The target is a fimbrial protein from Xylella fastidiosa, and the sequence may be one domain of it.

Target, numbered from 1 along the chain: MSVAEADQGLISVRIDATQDKSMLPGVLGITPATDAASNVGIELVDVLNGNEHKIVFGQAIALGRTPVNASSTLQLPMRGRYIQTQTGKVGPGTANGTATFTVEYQ

Starting nanobody, also numbered straight along the chain rather than by an antibody scheme: QVQLQESGGGSVQAGGSLRLSCVASGSIFTPYIMDWYRQAPGKQRELVAGILSSGRTNYGDFVKGRFTISRDNAKNTVYLQMDSLKPEDTAVYYCAAVSSPYVDGSYDYWGHGTQVTVSS

Co-folded model of the target and the binder:
Amino acid sequence: MSVAEADQGLISVRIDATQDKSMLPGVLGITPATDAASNVGIELVDVLNGNEHKIVFGQAIALGRTPVNASSTLQLPMRGRYIQTQTGKVGPGTANGTATFTVEYQ
Amino acid sequence: QVQLQESGGGSVQAGGSLRLSCVASGSIFTPYIMDWYRQAPGKQRELVAGILSSGRTNYGDFVKGRFTISRDNAKNTVYLQMDSLKPEDTAVYYCAAVSSPYVDGSYDYWGHGTQVTVSS
């Protein structure tokens, strides 16, 4: 651990997931399974500054710089919602999704 | 408040064509989904065709190749072109709309229906 004063930098988060076949913005595809639901995906949004923004998979979201002389907490509030991706009915079944978070320090 | 009104129904001989229209009125036109359903007497209501706000379409299995759904945003209207009609297509046809993409927050709007009768 360095005792140097360089303890600040830009913190970003990149979120990666398999986009739903519909290509709807911010919508990841559910995990394929024999009992998987049909016509549904998972929309991810961040809620930075109180407004929803659809996640752009693979694109970094800047959160801010780490404060000097304090333990730092930077938050990325998020919501996930089930969204109908095809006309007709949403089919029954499991609807699981996976996203990977990568924290970047610059 | 959205209201849906179907038109274009009527009687036609087998092999003929009809074009159904669904006009949305009210404060909001661009519903997330616009669908056509049909119901024959004694049968369950079934999906005929649907179109998402993205333009993506879907058709019931019995329809393949005979019907085409489209929309005209300038007129707040969705169309169902029905070709090669069969007596089995006789039913009341309903337009339906889903205003929200979210599964737990959707509102469904339904028209009153228009009769299609196909005779031999």
């Amino acid at each position: 651990m360095s005792v140097a004063e360089a303890d600040q930098g830009l913190i970003s988060v990149r979120i990666d997931a398999t986009q739903d076949k519909s290509m709807l913005p911010g919508v990841l595809g559910i995990t394929p399974a024999t009992d998987a639901a049909s016509n549904v995906g998972i929309e991810l949004v961040d809620v930075l500054n109180g407004n929803e923004h659809k996640i752009v998979f693979g694109q970094a979201i800047a959160l801010g710089r780490t404060p000097v002389n304090a333990s730092s907490t930077l938050q990325l509030p998020m919501r996930g919602r089930y969204i109908q991706t095809q006309t007709g009915k949403v089919g029954p079944g499991t609807a699981n999704g996976t996203a990977t978070f990568t924290v970047e320090y610059q | 408040q959205v209201q849906l009104q179907e038109s274009g129904g009527g009687s036609v001989q087998a092999g003929g064509s009809l074009r159904l229209s669904c006009v949305a009125s009210g404060s909001i036109f661009t519903p997330y989904i616009m669908d056509w359903y049909r119901q024959a007497p004694g049968k369950q209501r079934e999906l005929v065709a649907g179109i998402l706000s993205s333009g993506r379409t879907n058709y019931g299995d019995f329809v393949k190749g005979r019907f085409t759904i489209s929309r005209d945003n300038a007129k707040n209207t969705v169309y169902l072109q029905m070709d090669s009609l069969k007596p089995e297509d006789t039913a009341v046809y309903y337009c339906a709309a889903v205003s929200s993409p979210y599964v737990d927050g959707s509102y469904d709007y339904w028209g009153h229906g228009t009769q299609v009768t196909v005779s031999s």

Every structure and every binding outcome described here is computed by a model, and none has been measured in an experiment.

The first trial makes the replacement Y32I in the binder's first loop, CDR1. Y32 packs on the target's Q84, and its side chain hydrogen-bonds to the Q84 backbone. When comparing with the current lead, which is still the starting design, could you kindly tell me if the Y32I version has improved predicted binding to the target?

No, predicted binding declines, and the starting design stays in the lead. The model gives no dependable placement for I32, so its new contacts can't be read. Isoleucine has no side-chain group that can hydrogen-bond, so the old bond to Q84 can't be kept, though whether that accounts for the decline is uncertain.

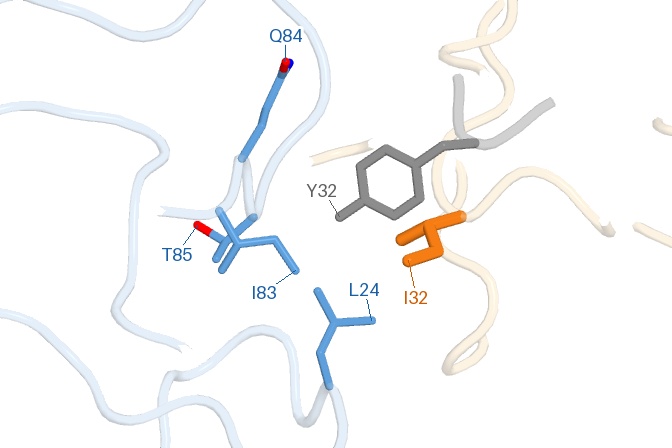
Close-up of Y32I, with the old side chain in gray, the new one in orange and the target's L24, I83, Q84 and T85 in blue. Throughout, dashed lines are the polar contacts of just the one model drawn; the text goes by what most predictions agree on, which may be fewer bonds.

Two replacements come together next, I33L/L52H. I33, in CDR1, packs on the target's Q84 and T87, while L52, in CDR2, packs on Q86 and T87. Might the I33L/L52H variant be expected to bind the target more poorly?

Yes, poorer binding is expected, and the lead doesn't change. Neither new side chain is placed reliably. Histidine is more polar than leucine and may suit a packing role less well, but the two replacements arrive as a pair, so the decline can't be assigned to either.

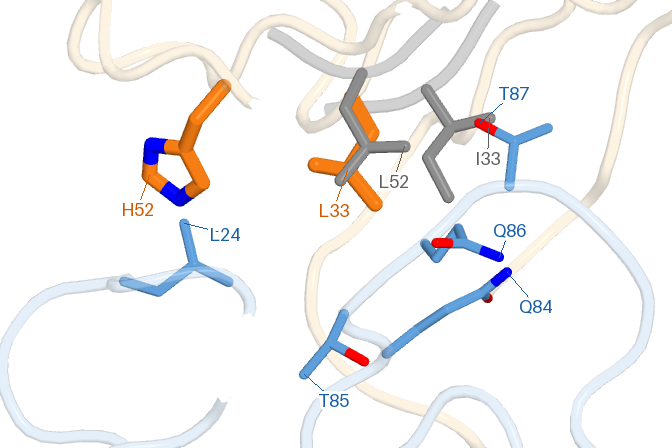
Close-up of I33L/L52H, with the target's L24, Q84, T85, Q86 and T87 drawn.

In CDR3, Y102 hydrogen-bonds to the target's E43 and packs on both E43 and R81. Trial three puts histidine there. Is this binder improved by Y102H?

It appears not; predicted binding worsens, and the starting design is kept. The model is unsure where H102 sits. A likely reason is size: histidine's ring is smaller than tyrosine's, which leaves less surface to lie against E43 and R81.

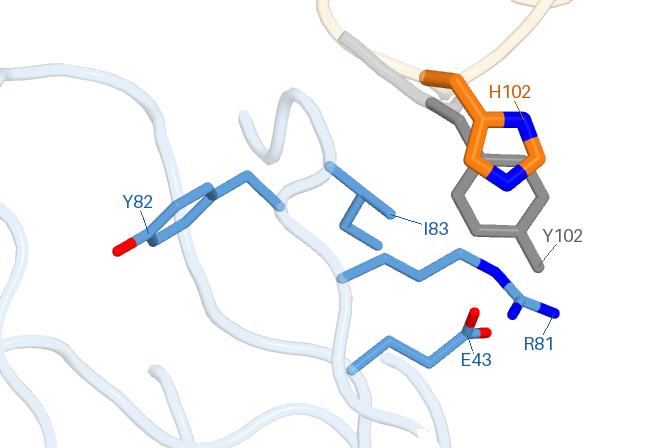
Close-up of Y102H beside the target's E43, R81, Y82 and I83.

D35, in CDR1, uses its side chain to hydrogen-bond to the backbone of the target's G88. The replacement is D35T. Set against the current lead, does the D35T version show improved binding in the predictions?

No, it is predicted to bind less well, so D35 remains. There is no trustworthy position for T35. Threonine can still hydrogen-bond, but it is uncharged, and the loss of aspartate's negative charge may weaken whatever holds this position to G88.

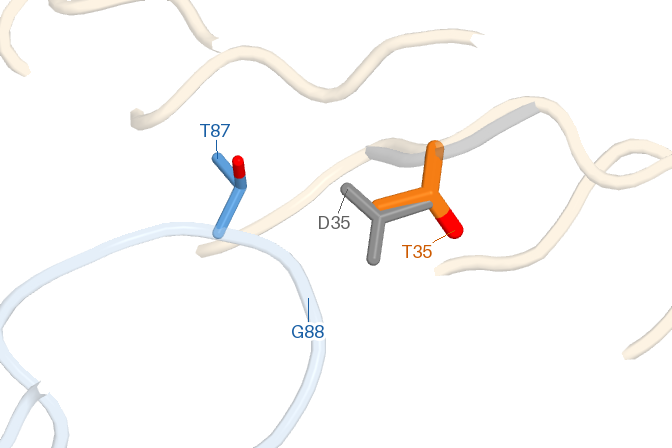
Close-up of D35T, the variant laid onto the earlier design's pose, with the target's T87 and G88.

V103, in CDR3, shares a backbone-to-backbone hydrogen bond with the target's Y82, and its side chain packs on Y82 and I83. Might the V103Y variant be expected to bind more poorly?

Yes, the prediction is for poorer binding, and the starting design still leads. The contacts of Y103 can't be read with confidence. Tyrosine is far larger than valine, so the likeliest problem is bulk where a small, greasy side chain had fitted.

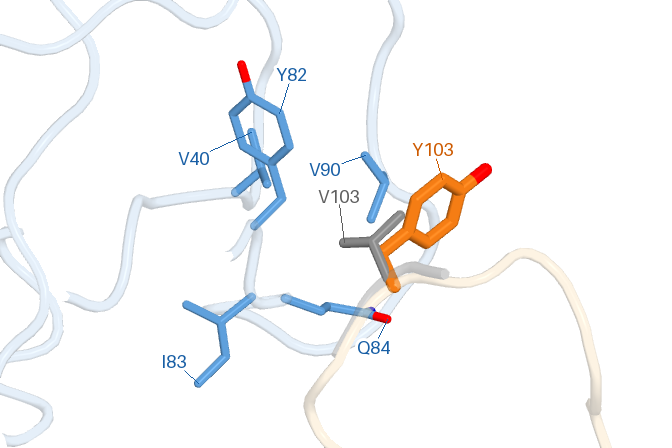
Close-up of V103Y, with the target's V40, Y82, I83, Q84 and V90 shown.

The next trial returns to Y32, whose side chain packs on the target's Q84 and hydrogen-bonds to its backbone, and tries histidine. Is this binder improved by Y32H?

It appears not; the model expects weaker binding, and Y32 stays for now. H32 has no settled placement. Histidine keeps a ring and some polarity, so those general features are evidently not enough here, but the contacts don't show why.

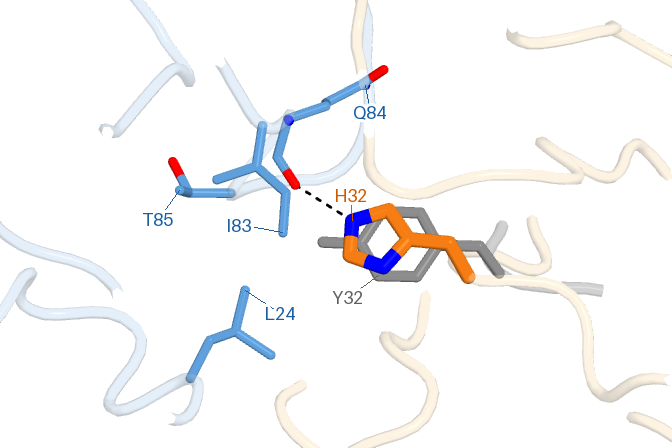
Close-up of Y32H, with the target's L24, I83, Q84 and T85 drawn.

S106 also sits in CDR3 but makes no steady contact with the target. The replacement is S106A, which removes a small polar group. When comparing with the current lead, could you say whether the S106A version has improved predicted binding?

Yes, predicted binding improves, and S106A is carried forward in the new lead. A106 makes no steady contact either. The gains appear elsewhere in the binder: N58 now packs on the target's T87, and D108 forms a salt bridge with the target's K89. These may help explain the result, but how a change at 106 brings them about isn't shown.

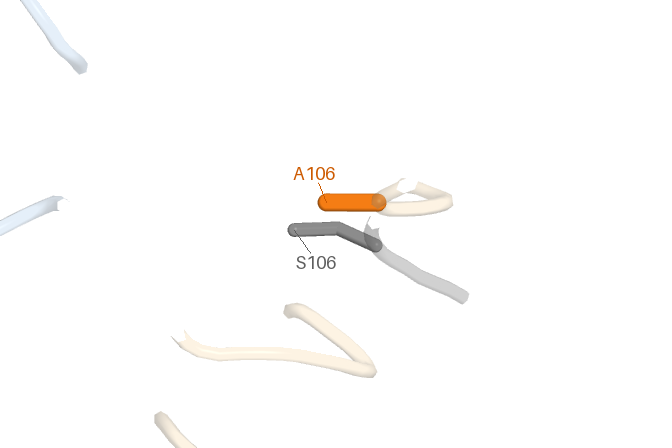
Close-up of S106A, where no target residue is close enough to be drawn.

With S106A in place, trial eight goes back to D35, whose side chain hydrogen-bonds to the backbone of the target's G88. Might the D35I variant be expected to bind the target more poorly?

Yes, and by a large margin in the predictions, so the S106A design remains the lead. I35 can't be placed with confidence. Isoleucine's side chain is greasy and can't hydrogen-bond, so the link to G88 has nothing to replace it, which probably contributes to the fall.

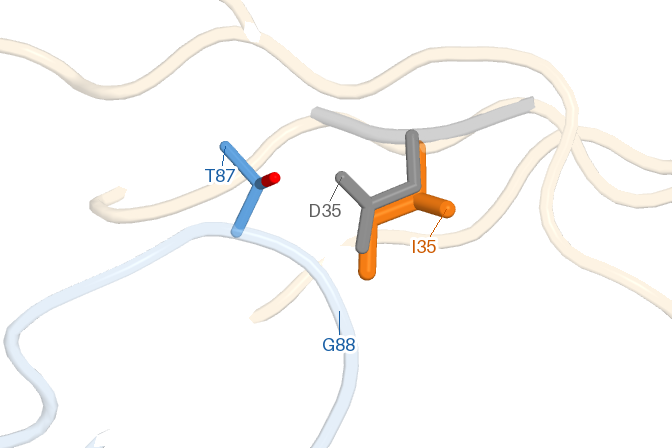
Close-up of D35I, the variant laid onto the earlier design's pose, with the target's T87 and G88.

Now a pair, L52F/V98I. In the current lead, L52 of CDR2 packs on the target's T87, and V98 of CDR3 only grazes Q84. Is this binder improved by L52F/V98I?

It appears so; the model predicts better binding, and both replacements join S106A in the new lead. F52 now packs on the target's T85, Q86 and T87, while I98 makes only slight contact with Q84 and G88. The broader reach of phenylalanine's ring is a plausible reason, but the two changes are never separated, so the credit stays shared.

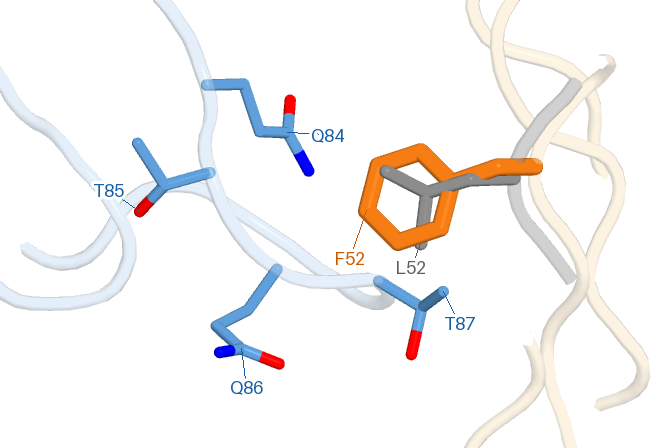
Close-up of L52F, with the target's Q84, T85, Q86 and T87 around it.

I51, next to F52 in CDR2, has only a slight contact with the target's T87. The replacement I51A trims it to a much smaller side chain. Against the current lead, does the I51A version have improved predicted binding?

No, predicted binding is about on a par, so the lead stays as it was. A51 touches T87 just as lightly, which fits a position with little to lose. The salt bridge between the binder's D108 and the target's K89 disappears from this pose, yet no clear decline goes with it.

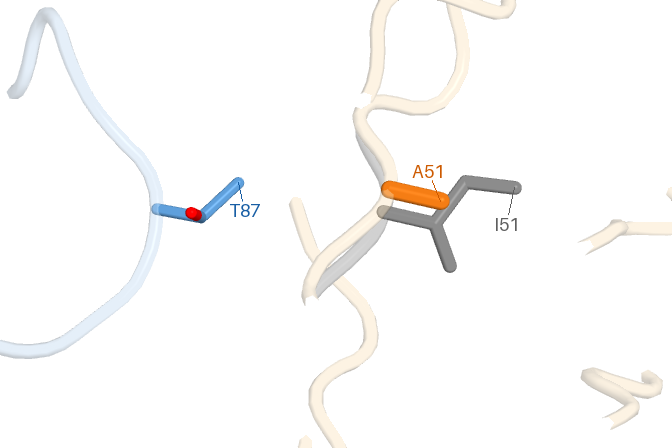
Close-up of I51A, with the target's T87.

That salt bridge is present in the current lead, where D108 of CDR3 pairs with the target's K89. Trial eleven replaces the aspartate with asparagine, similar in size but uncharged. Might the D108N variant be expected to bind more poorly?

Yes, much poorer binding is expected, and D108 is kept. N108 makes no steady contact with the target. Losing the negative charge opposite K89 is the natural suspect, although I51A loses the same salt bridge without a predicted penalty, so that contact may not be the whole story.

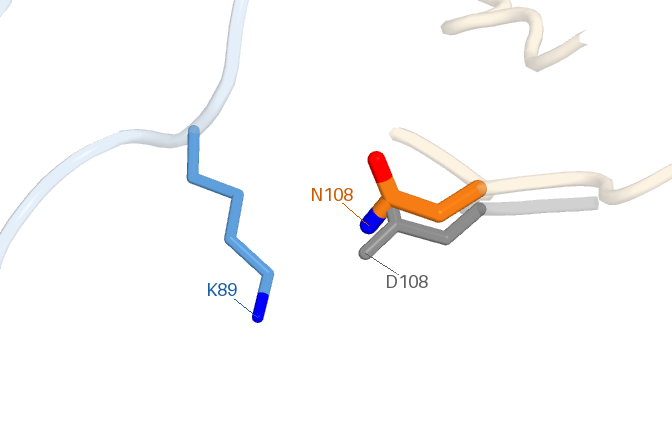
Close-up of D108N, with the target's K89.

I33 in CDR1 packs on the target's Q84 and T87. This time the replacement is a bulky aromatic, phenylalanine. Is this binder improved by I33F?

It appears not; predicted binding worsens greatly, and I33 stays in the lead. The model can't say reliably where F33 goes. Its larger ring may simply not fit in the space that isoleucine fills.

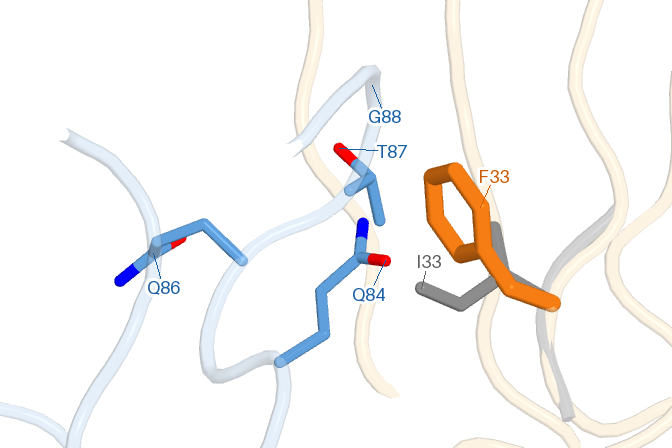
Close-up of I33F, the variant laid onto the earlier design's pose, with the target's Q84, Q86, T87 and G88.

Position 108 comes up once more, with D108 still paired to the target's K89. Tryptophan takes its place, exchanging a charge for a large aromatic surface. Would the D108W version, compared with the current lead, have improved binding by the model's estimate?

No, binding is predicted to decline, and the lead is unchanged. W108 does find something to touch, packing on the target's G88, and the binder's Y102 gains a hydrogen bond to the target's R81. These additions apparently don't make up for the lost negative charge near K89.

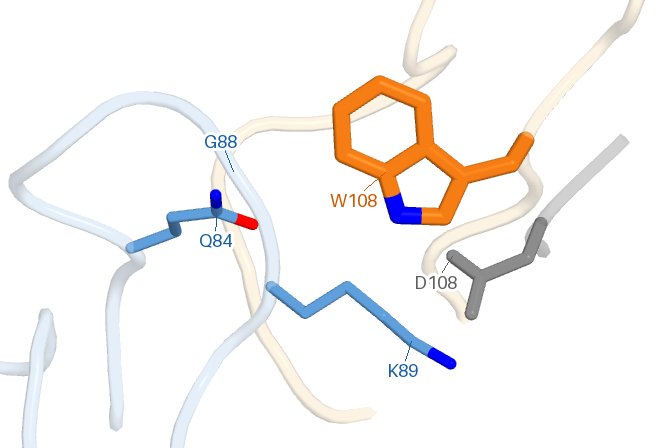
Close-up of D108W, with the target's Q84, G88 and K89.

The following trial joins D35S/Y102N. D35 hydrogen-bonds through its side chain to the backbone of the target's G88; Y102 hydrogen-bonds to E43 and packs on E43, R81 and I83. Might the D35S/Y102N variant be expected to bind the target more poorly?

Yes, far more poorly according to the predictions, so neither replacement is kept. Both new side chains lack a dependable placement. Serine gives up a charge and asparagine gives up a ring, and either loss could matter, but this trial can't divide the blame.

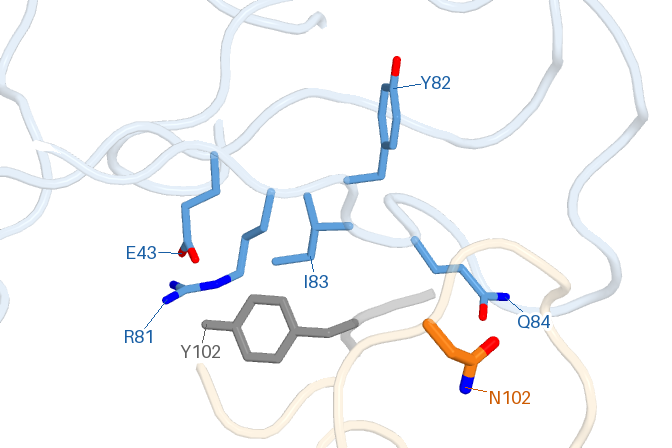
Close-up of Y102N, with the target's E43, R81, Y82, I83 and Q84.

Y102 is then changed alone, to serine. In the lead it still hydrogen-bonds to the target's E43 and packs on E43, R81 and I83. Is this binder improved by Y102S?

It appears not; a large drop in binding is predicted, and Y102 remains. S102 has no reliable position. Serine is small and has no ring, so most of the packing surface is probably lost. With nothing else altered, this decline does belong to position 102.

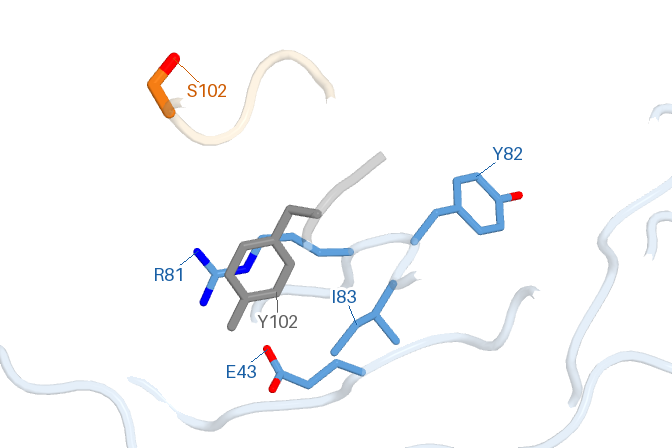
Close-up of Y102S, the variant laid onto the earlier design's pose, with the target's E43, R81, Y82 and I83.

Trial sixteen puts glutamate at position 32, where Y32 packs on the target's Q84 and hydrogen-bonds to its backbone. Could you kindly tell me whether the Y32E version improves on the current lead in predicted binding?

Yes, binding is predicted to improve, and Y32E is carried forward alongside S106A, L52F and V98I. The contacts don't explain it: E32 makes no steady contact with the target, and the binder's V103 no longer packs on I83. The negative charge may help in some more general way, but nothing in the pose confirms that.

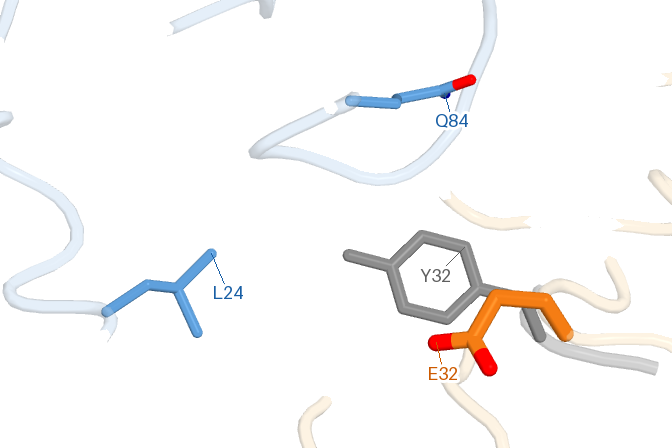
Close-up of Y32E, with the target's L24 and Q84.

From this lead, D35S/F52L are tried together. D35 hydrogen-bonds to the backbone of the target's G88, and F52 packs on T85, Q86 and T87. Might the D35S/F52L variant be expected to bind more poorly?

Yes, much poorer binding is predicted, and the lead stands. Neither S35 nor L52 is placed with confidence. The pair removes a charge at one position and an aromatic ring at the other, and the trial doesn't show which loss costs more.

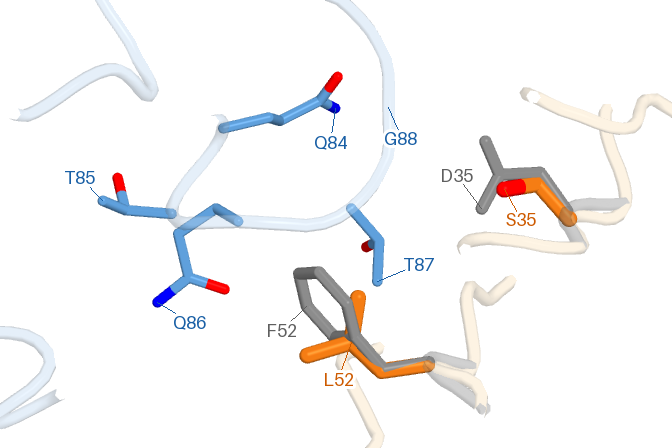
Close-up of F52L/D35S, the variant laid onto the earlier design's pose, with the target's Q84, T85, Q86, T87 and G88.

Which design comes out best overall? It is the one carrying Y32E, L52F, V98I and S106A, predicted to bind far better than the starting nanobody, through an interface modelled with moderate confidence.

Final design: QVQLQESGGGSVQAGGSLRLSCVASGSIFTPEIMDWYRQAPGKQRELVAGIFSSGRTNYGDFVKGRFTISRDNAKNTVYLQMDSLKPEDTAVYYCAAISSPYVDGAYDYWGHGTQVTVSS

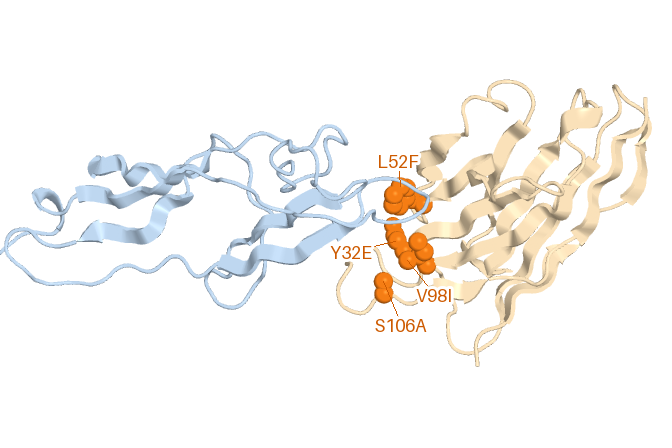
The whole final complex, with the target in pale blue, the binder in pale orange and the side chains that differ from the start as orange spheres.

What, then, does this target want from a binder? The predictions favor a CDR3 that keeps tyrosine at 102, where it meets the target's E43, R81 and I83; histidine and serine each do worse there alone. Beside it, V103 is best left small and greasy, since tyrosine is predicted to hurt. V103 and P101 also share backbone hydrogen bonds with the target's Y82 and Q84.

Near the target's G88, the predictions favor aspartate at 35. Threonine and isoleucine both lose ground alone, and serine appears only in losing pairs. At 33, isoleucine is the safest choice: phenylalanine is predicted to be much worse, and leucine fails only in company with L52H. At 52, a broad aromatic side chain looks suited to the target's T85, Q86 and T87, though its support comes from paired replacements.

What about charge? Keeping D108 is favored, as both asparagine and tryptophan do worse. Its salt bridge with K89 is a less certain explanation, because it comes and goes between poses and isn't among the final design's main contacts. Glutamate at 32 is favored over tyrosine, and isoleucine and histidine there fell short of tyrosine in earlier leads, for reasons the contacts leave open.

And what is best avoided? Stripping the ring from 102, the acid from 35 or 108, or crowding 33 and 103 with larger rings. Positions with little or no contact deserve an open mind: I51A changes almost nothing, while S106A is predicted to help without touching the target at all.